Student: How can a nanobody cover exposed hydrophobic side chains while also satisfying the charged groups beside them? That is the problem at this helix-and-strand site on the addiction module toxin RelE, from the Microgenomates group.

The target sequence is: MFRISISPEAKSQLKSIKKRHQNAIKIVIDDLKENPYLGKPLGRELTGKYSYRVGIYRIIYKINKKDKTVQILTAGHRSSVYN

The starting nanobody is: DVQLVESGGGLVQAGGSLRLSCAASGFTFSTAIMYWGRQAPGKGREWVSGISSSGGSTAYASSVKGRFTISRDNAKNTLYLQMNNLKPEDTALYYCVKVDPRSPQFGDPNNPDDYWGQGTQVTVSS

In silico complex, binder last:
Amino acid sequence: MFRISISPEAKSQLKSIKKRHQNAIKIVIDDLKENPYLGKPLGRELTGKYSYRVGIYRIIYKINKKDKTVQILTAGHRSSVYN
Amino acid sequence: DVQLVESGGGLVQAGGSLRLSCAASGFTFSTAIMYWGRQAPGKGREWVSGISSSGGSTAYASSVKGRFTISRDNAKNTLYLQMNNLKPEDTALYYCVKVDPRSPQFGDPNNPDDYWGQGTQVTVSS
């Protein structure tokens, strides 16, 4: 089972989201502990990162196999997380 | 075909307890995120509690936190809601809900992509 690490940026972004959606995103993030490859691998300048869709939001993360850690990098509206 | 069959509802006095069950079939239960929802008379649907596919993470509406406990048994394809210290405002039709986290309306109680069961009635008398 993988550990979850959430960046300061992602924590701030999650707090700006309505509480209802925060609860839903928390549950989805837990599923990444069991299967970190649920997200879509990204390419080009984002190679090595993954995107997991949660409603109108995206969770961008990396998988550290050595540490068995899912590193949540950003979490926000899909139009803003790819910038 | 997705089927969700709720049971365990009934009439209970305020302060009492009930345990709801939901038998699930027609999909791989162990990989699905599950919710309990409810609808009080004359009101819209309300999200109550959610649980991750493994059961490792749970979330609750503020109105039920500390009183209700969601759980699941993936070997029995069953979702549970333990309801303690029930209040008259908990009176509602309670639904087992299969959600799709990829739905554009995920988290919306009126999401047409969610599958809701037939519901089990919980009535809390004062």
């Amino acid at each position: 089972m993988f550990r979850i690490s959430i960046s300061p940026e992602a924590k701030s972004q999650l707090k700006s989201i309505k509480k209802r959606h925060q609860n839903a995103i928390k549950i989805v993030i837990d599923d990444l502990k069991e299967n970190p490859y649920l997200g879509k691998p990204l390419g080009r300048e984002l190679t090595g990162k993954y995107s997991y869709r949660v409603g109108i939001y995206r969770i961008i993360y990396k998988i550290n196999k050595k540490d068995k850690t899912v590193q949540i990098l950003t979490a926000g509206h899909r139009s803003s997380v790819y910038n | 075909d997705v089927q969700l069959v709720e049971s365990g509802g009934g009439l209970v006095q305020a302060g009492g307890s009930l345990r709801l069950s939901c038998a699930a079939s027609g999909f791989t239960f162990s990989t699905a995120i599950m919710y309990w929802g409810r609808q009080a008379p004359g009101k819209g649907r309300e999200w109550v509690s959610g649980i991750s596919s493994s059961g490792g993470s749970t979330a609750y509406a503020s109105s039920v936190k500390g009183r209700f406990t969601i759980s699941r048994d993936n070997a029995k394809n069953t979702l549970y809601l333990q309801m303690n210290n029930l209040k008259p405002e908990d009176t509602a039709l309670y639904y087992c809900v299969k959600v799709d986290p990829r739905s554009p309306q995920f988290g919306d109680p009126n999401n047409p992509d969610d599958y809701w069961g037939q519901g089990t009635q919980v009535t809390v008398s004062s």

Tutor: Every structure and binding effect here is predicted; none is measured. Numbering runs sequentially along each chain, without an antibody scheme. Mutations are always in the binder, and each design is compared with the template, the best so far.

Student: What happens to binding if we go with I33→N, S53→Y, S57→K and S103→L?

Tutor: Predicted binding gets weaker. In the template, CDR1's I33 rests against target I27, V28 and D31, while CDR2's S53 and S57 hydrogen-bond to target D31 and D30, respectively. CDR3's S103 only grazes the target. The variant has no reliable pose, so lost hydrophobic packing is just one possible cause.

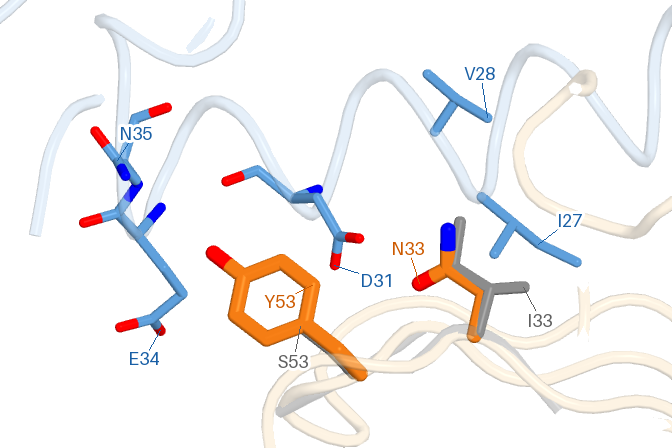
I33→N and S53→Y are overlaid on the template's pose near target I27, V28 and D31, with old side chains gray, new ones orange and target residues blue. Each close-up shows one of several predicted models, with close polar atoms joined by dashes; the text goes by what most predictions agree on, which may be fewer bonds.

Student: Say whether S52→M with S54→A raises binding.

Tutor: It doesn't; it lowers predicted binding. Both remove CDR2 hydroxyls, at S52, which hydrogen-bonds to target D30, and at S54, which skims the same acidic patch. Nonpolar replacements may suit it poorly, though their placement is uncertain.

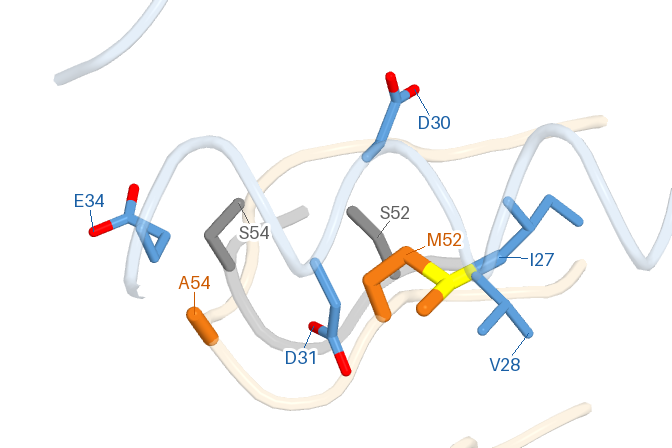
S52→M and S54→A appear near target D30, D31 and E34.

Student: Would you expect S57→T, P101→R, P104→G and G107→M to loosen the binder's hold?

Tutor: No, the modelled hold tightens, and this becomes the template. T57 hydrogen-bonds to target D30 and adds packing against K26 and I27. In CDR3, R101 trades proline's contacts with target V28 and G55 for a salt bridge to D31. M107 replaces a backbone bond to target R20 with packing on A24 and I27, while G104 remains peripheral. Charge pairing and hydrophobic coverage may both help.

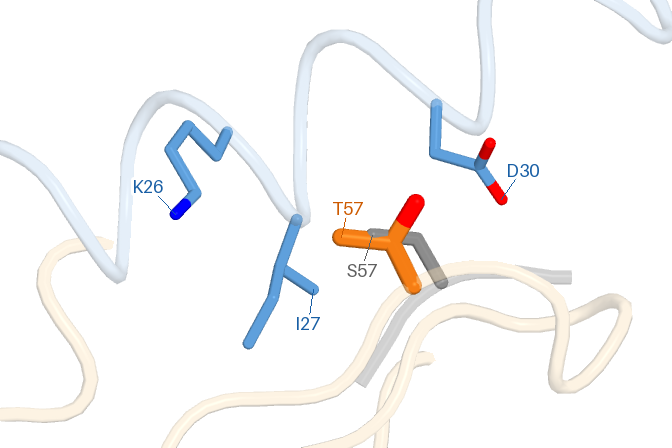
S57→T appears beside target K26, I27 and D30.

Student: What happens with R101→P and M107→G?

Tutor: Computed binding weakens. The salt bridge to target D31 goes, as does methionine's packing on A24 and I27, and the restored proline meets target Y52. This supports the R101 and M107 pair without separating their contributions.

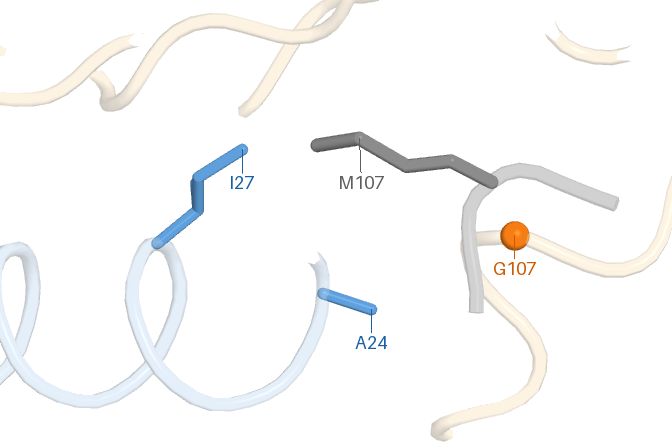
M107→G appears beside target A24 and I27.

Student: Say whether G56→Y with Q105→Y raises binding.

Tutor: No, it is predicted to lower it. Like the residues they replace, these CDR2 and CDR3 tyrosines only brush the target, and binder F106 loses its packing against target G55. The rings seem to add bulk without useful contact.

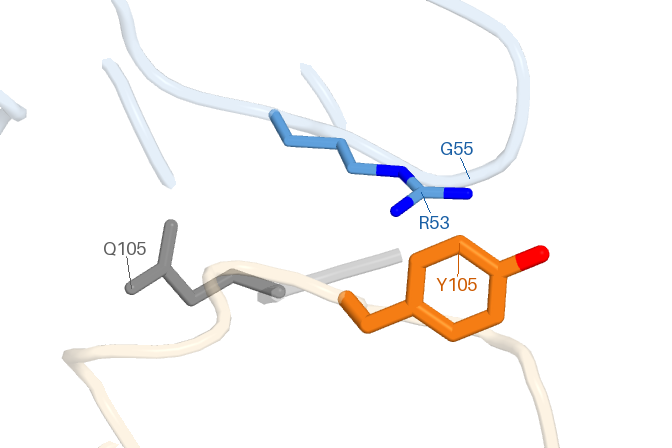
Q105→Y appears near target R53 and G55, with the old binder overlaid on the new pose.

Student: Would S52→T, S53→F, R101→Q and F106→T loosen the hold?

Tutor: Yes, the predicted hold loosens greatly, and no dependable pose emerges. Glutamine cannot keep the salt bridge to target D31, and threonine lacks the ring that lies against target H21, V54, G55 and Y57. The CDR2 mutations could also disturb bonding to target D30, so no single cause stands out.

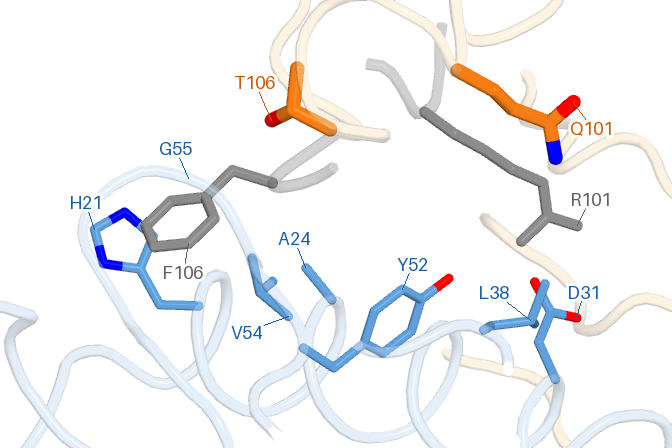
F106→T and R101→Q are overlaid on the template's pose near target H21, D31, V54 and G55.

Student: What happens if we go with I51→T and S53→G?

Tutor: Binding is expected to weaken. These CDR2 positions hardly reach target I27 and D31, before or after. Elsewhere, binder I33 loses target V28, while binder F106 leaves G55 for V28 and Y52. These mixed changes don't clearly explain the result.

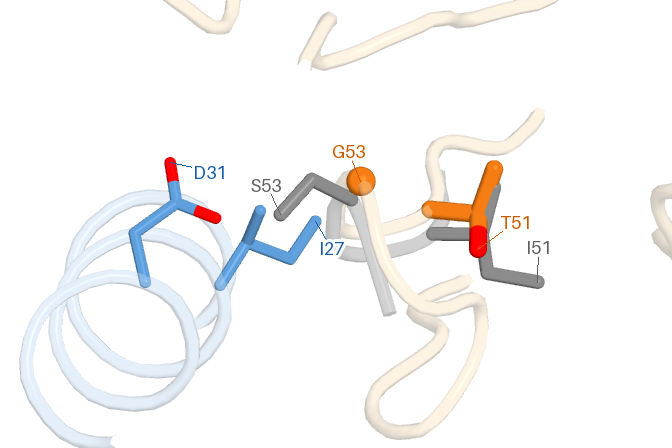
S53→G and I51→T appear near target I27 and D31.

Student: Say whether I33→Y with S52→K raises binding.

Tutor: It doesn't; predicted binding falls sharply. The template's I33 fits against target I27 and V28, and its S52 bonds to D30. Lysine might seem a good partner for aspartate, but both replacements may be too large. Without a trustworthy pose, that remains an inference.

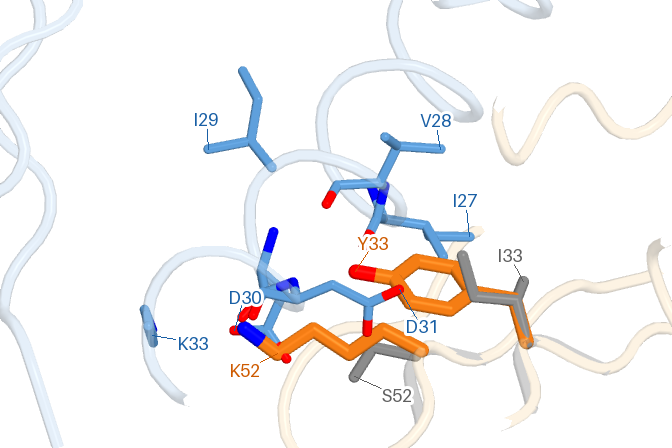
I33→Y and S52→K are overlaid on the template's pose near target I27, V28 and D30.

Student: Would you expect S30→N, T31→P, Q105→S and M107→G to loosen the hold?

Tutor: Yes, the modelled hold loosens, with the pose unresolved. CDR1's S30 and T31 have no steady target contact, and binder Q105 has only glancing ones. Losing methionine's packing on target A24 and I27 is a plausible cause, though proline could also distort CDR1.

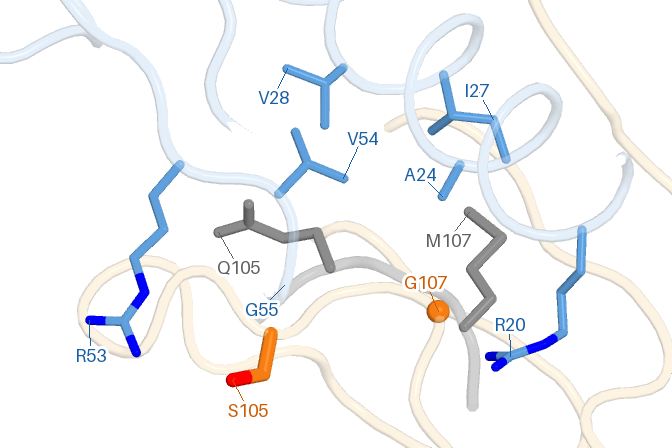
M107→G and Q105→S appear near target A24, I27 and V54.

Student: What happens with S52→D and T57→S?

Tutor: Predicted binding gets much weaker. Both template residues hydrogen-bond to target D30. The variant cannot be placed reliably, but an aspartate facing that carboxylate would probably be repelled.

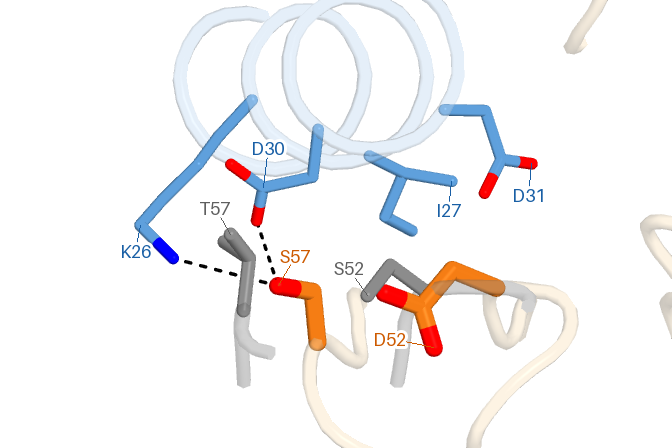
T57→S and S52→D appear near target K26, I27, D30 and D31.

Student: Say whether T57→S with Q105→S raises binding.

Tutor: It does, by a large predicted margin, and this becomes the template. S57 keeps the hydrogen bond to target D30, and S105 lightly meets target Y52 and R53. The pose shifts: binder S52 leaves target D30 for I27, binder S53 gains a backbone bond to D31, and binder A59 meets A24. Both mutations appeared in weaker designs, so their company evidently matters; the gain may come from the overall repositioning.

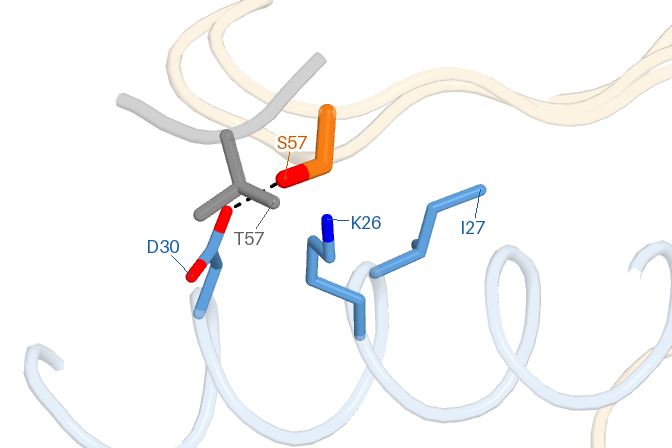
T57→S appears beside target K26, I27 and D30.

Student: Would F29→S and D100→G loosen the hold?

Tutor: No, the computed hold tightens, and both join the template. Neither position, in CDR1 and CDR3 respectively, steadily touches the target before or after, so contacts don't explain the gain.

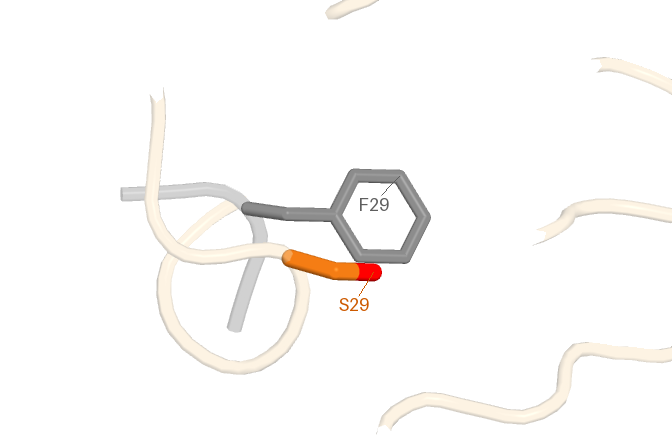
F29→S is shown with no target residue close enough to draw.

Student: What happens if we go with S57→W and S105→I?

Tutor: Predicted binding gets far weaker. In this template, S57 hydrogen-bonds to target D30, and S105 makes a backbone bond to target Y52. Tryptophan instead lies against target K26, I27 and D30, and isoleucine against R53. That packing apparently cannot replace the polar fit.

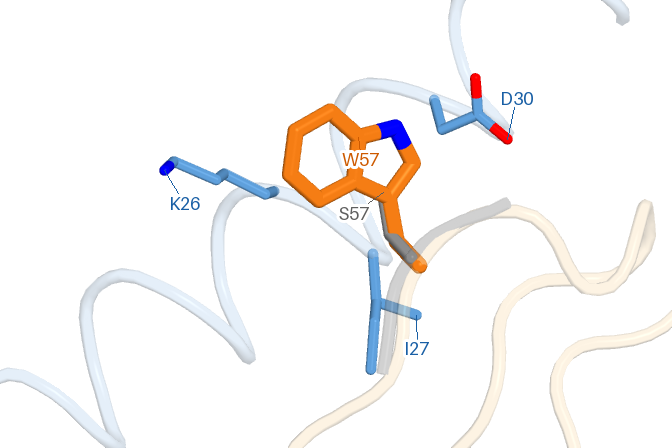
S57→W appears beside target K26, I27 and D30.

Student: Say whether G104→M with S105→L raises binding.

Tutor: It doesn't; modelled binding drops steeply. Backbone bonds to target R53 and Y52 give way to methionine packing on Y52 and leucine on G55. The pose moves, and binder F106 also loses its backbone bond to target R53. Larger side chains may keep CDR3 from lying along the target strand.

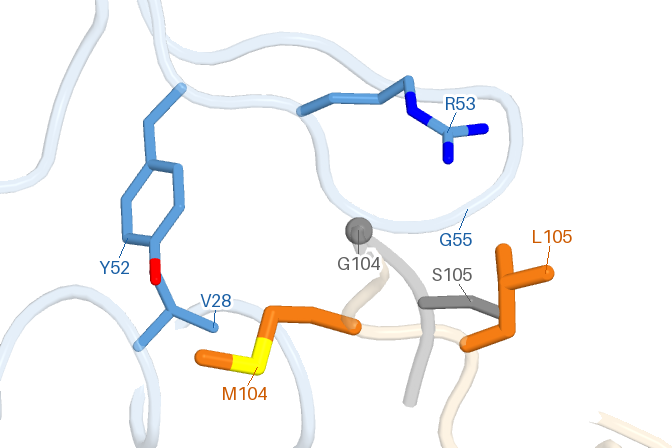
G104→M and S105→L appear near target Y52, R53 and G55, with the old binder overlaid on the new pose.

Student: Would you expect S105→I and F106→M to loosen the hold?

Tutor: Yes, the predicted loss is large. F106 covers target A24, I27 and V28 while its backbone bonds to R53 and G55; methionine keeps only A24. I105 loses the bond to target Y52, and the pose shifts. Both hydrophobic coverage and backbone pairing appear to suffer.

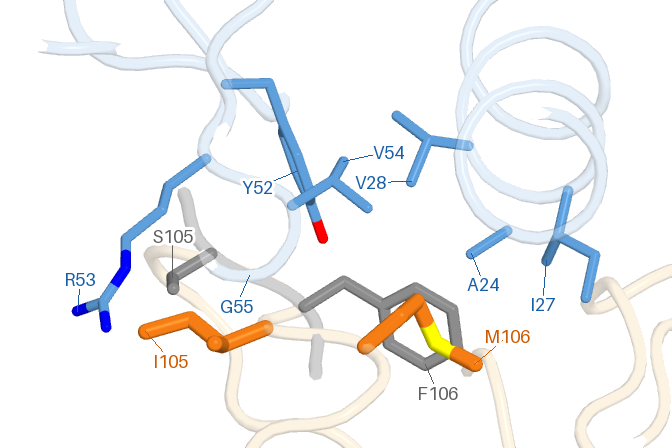
F106→M and S105→I appear near target A24, I27, V28, Y52 and R53.

Student: What happens with G50→R and S52→T?

Tutor: Computed binding gets much weaker. Where glycine scarcely reaches target I27, arginine contacts it and forms a salt bridge to D31. But the pose shifts: binder position 52 moves from target I27 to E34, and binder I33 loses I27 and V28. The new polar bonds seem not to repay that lost packing.

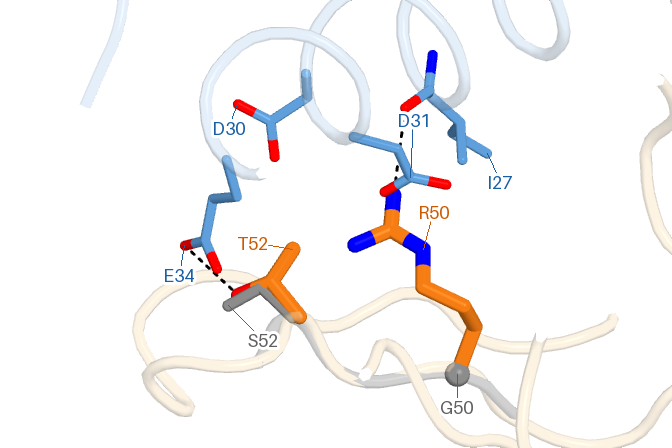
S52→T and G50→R appear near target I27, D31 and E34, with the old binder overlaid on the new pose.

Student: Which design is best overall?

Tutor: The one carrying F29→S, D100→G, P101→R, P104→G, Q105→S and G107→M, with position 57 back to serine. It is predicted to bind far better than the start, with a confidently modelled interface.

Its sequence is: DVQLVESGGGLVQAGGSLRLSCAASGFTSSTAIMYWGRQAPGKGREWVSGISSSGGSTAYASSVKGRFTISRDNAKNTLYLQMNNLKPEDTALYYCVKVGRRSGSFMDPNNPDDYWGQGTQVTVSS

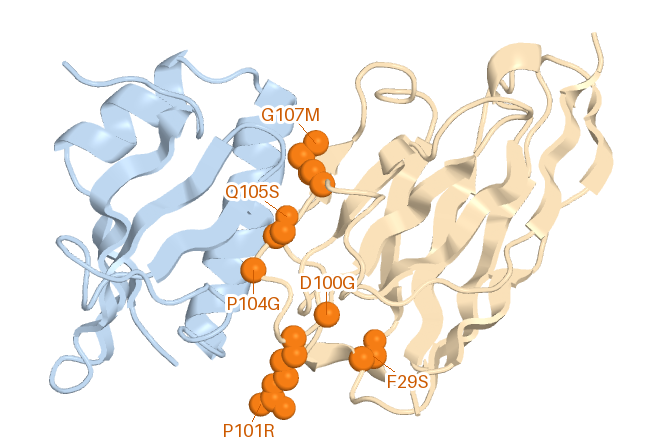
The final complex shows the target in pale blue and the binder in pale orange, with side chains that differ from the start as orange spheres.

Student: So what does this target want from a binder?

Tutor: The predictions favor hydrophobic cover over target A24, I27 and V28, supplied by binder I33, F106 and M107. Beside it, they favor small polar CDR2 residues: S52 against target I27, with S53 and S57 bonding to D31 and D30. In CDR3, small G104 and S105 seem to let the backbone, along with that of F106, bond to target Y52, R53 and G55. Binder R101 stays, although its salt bridge is not among the final contacts.

They disfavor bulk at binder positions 50, 52, 57, 104 and 105, negative charge facing target D30, and removal of the hydrophobic side chains at 33, 106 and 107. Because the mutations come in groups, each single-position preference remains an inference.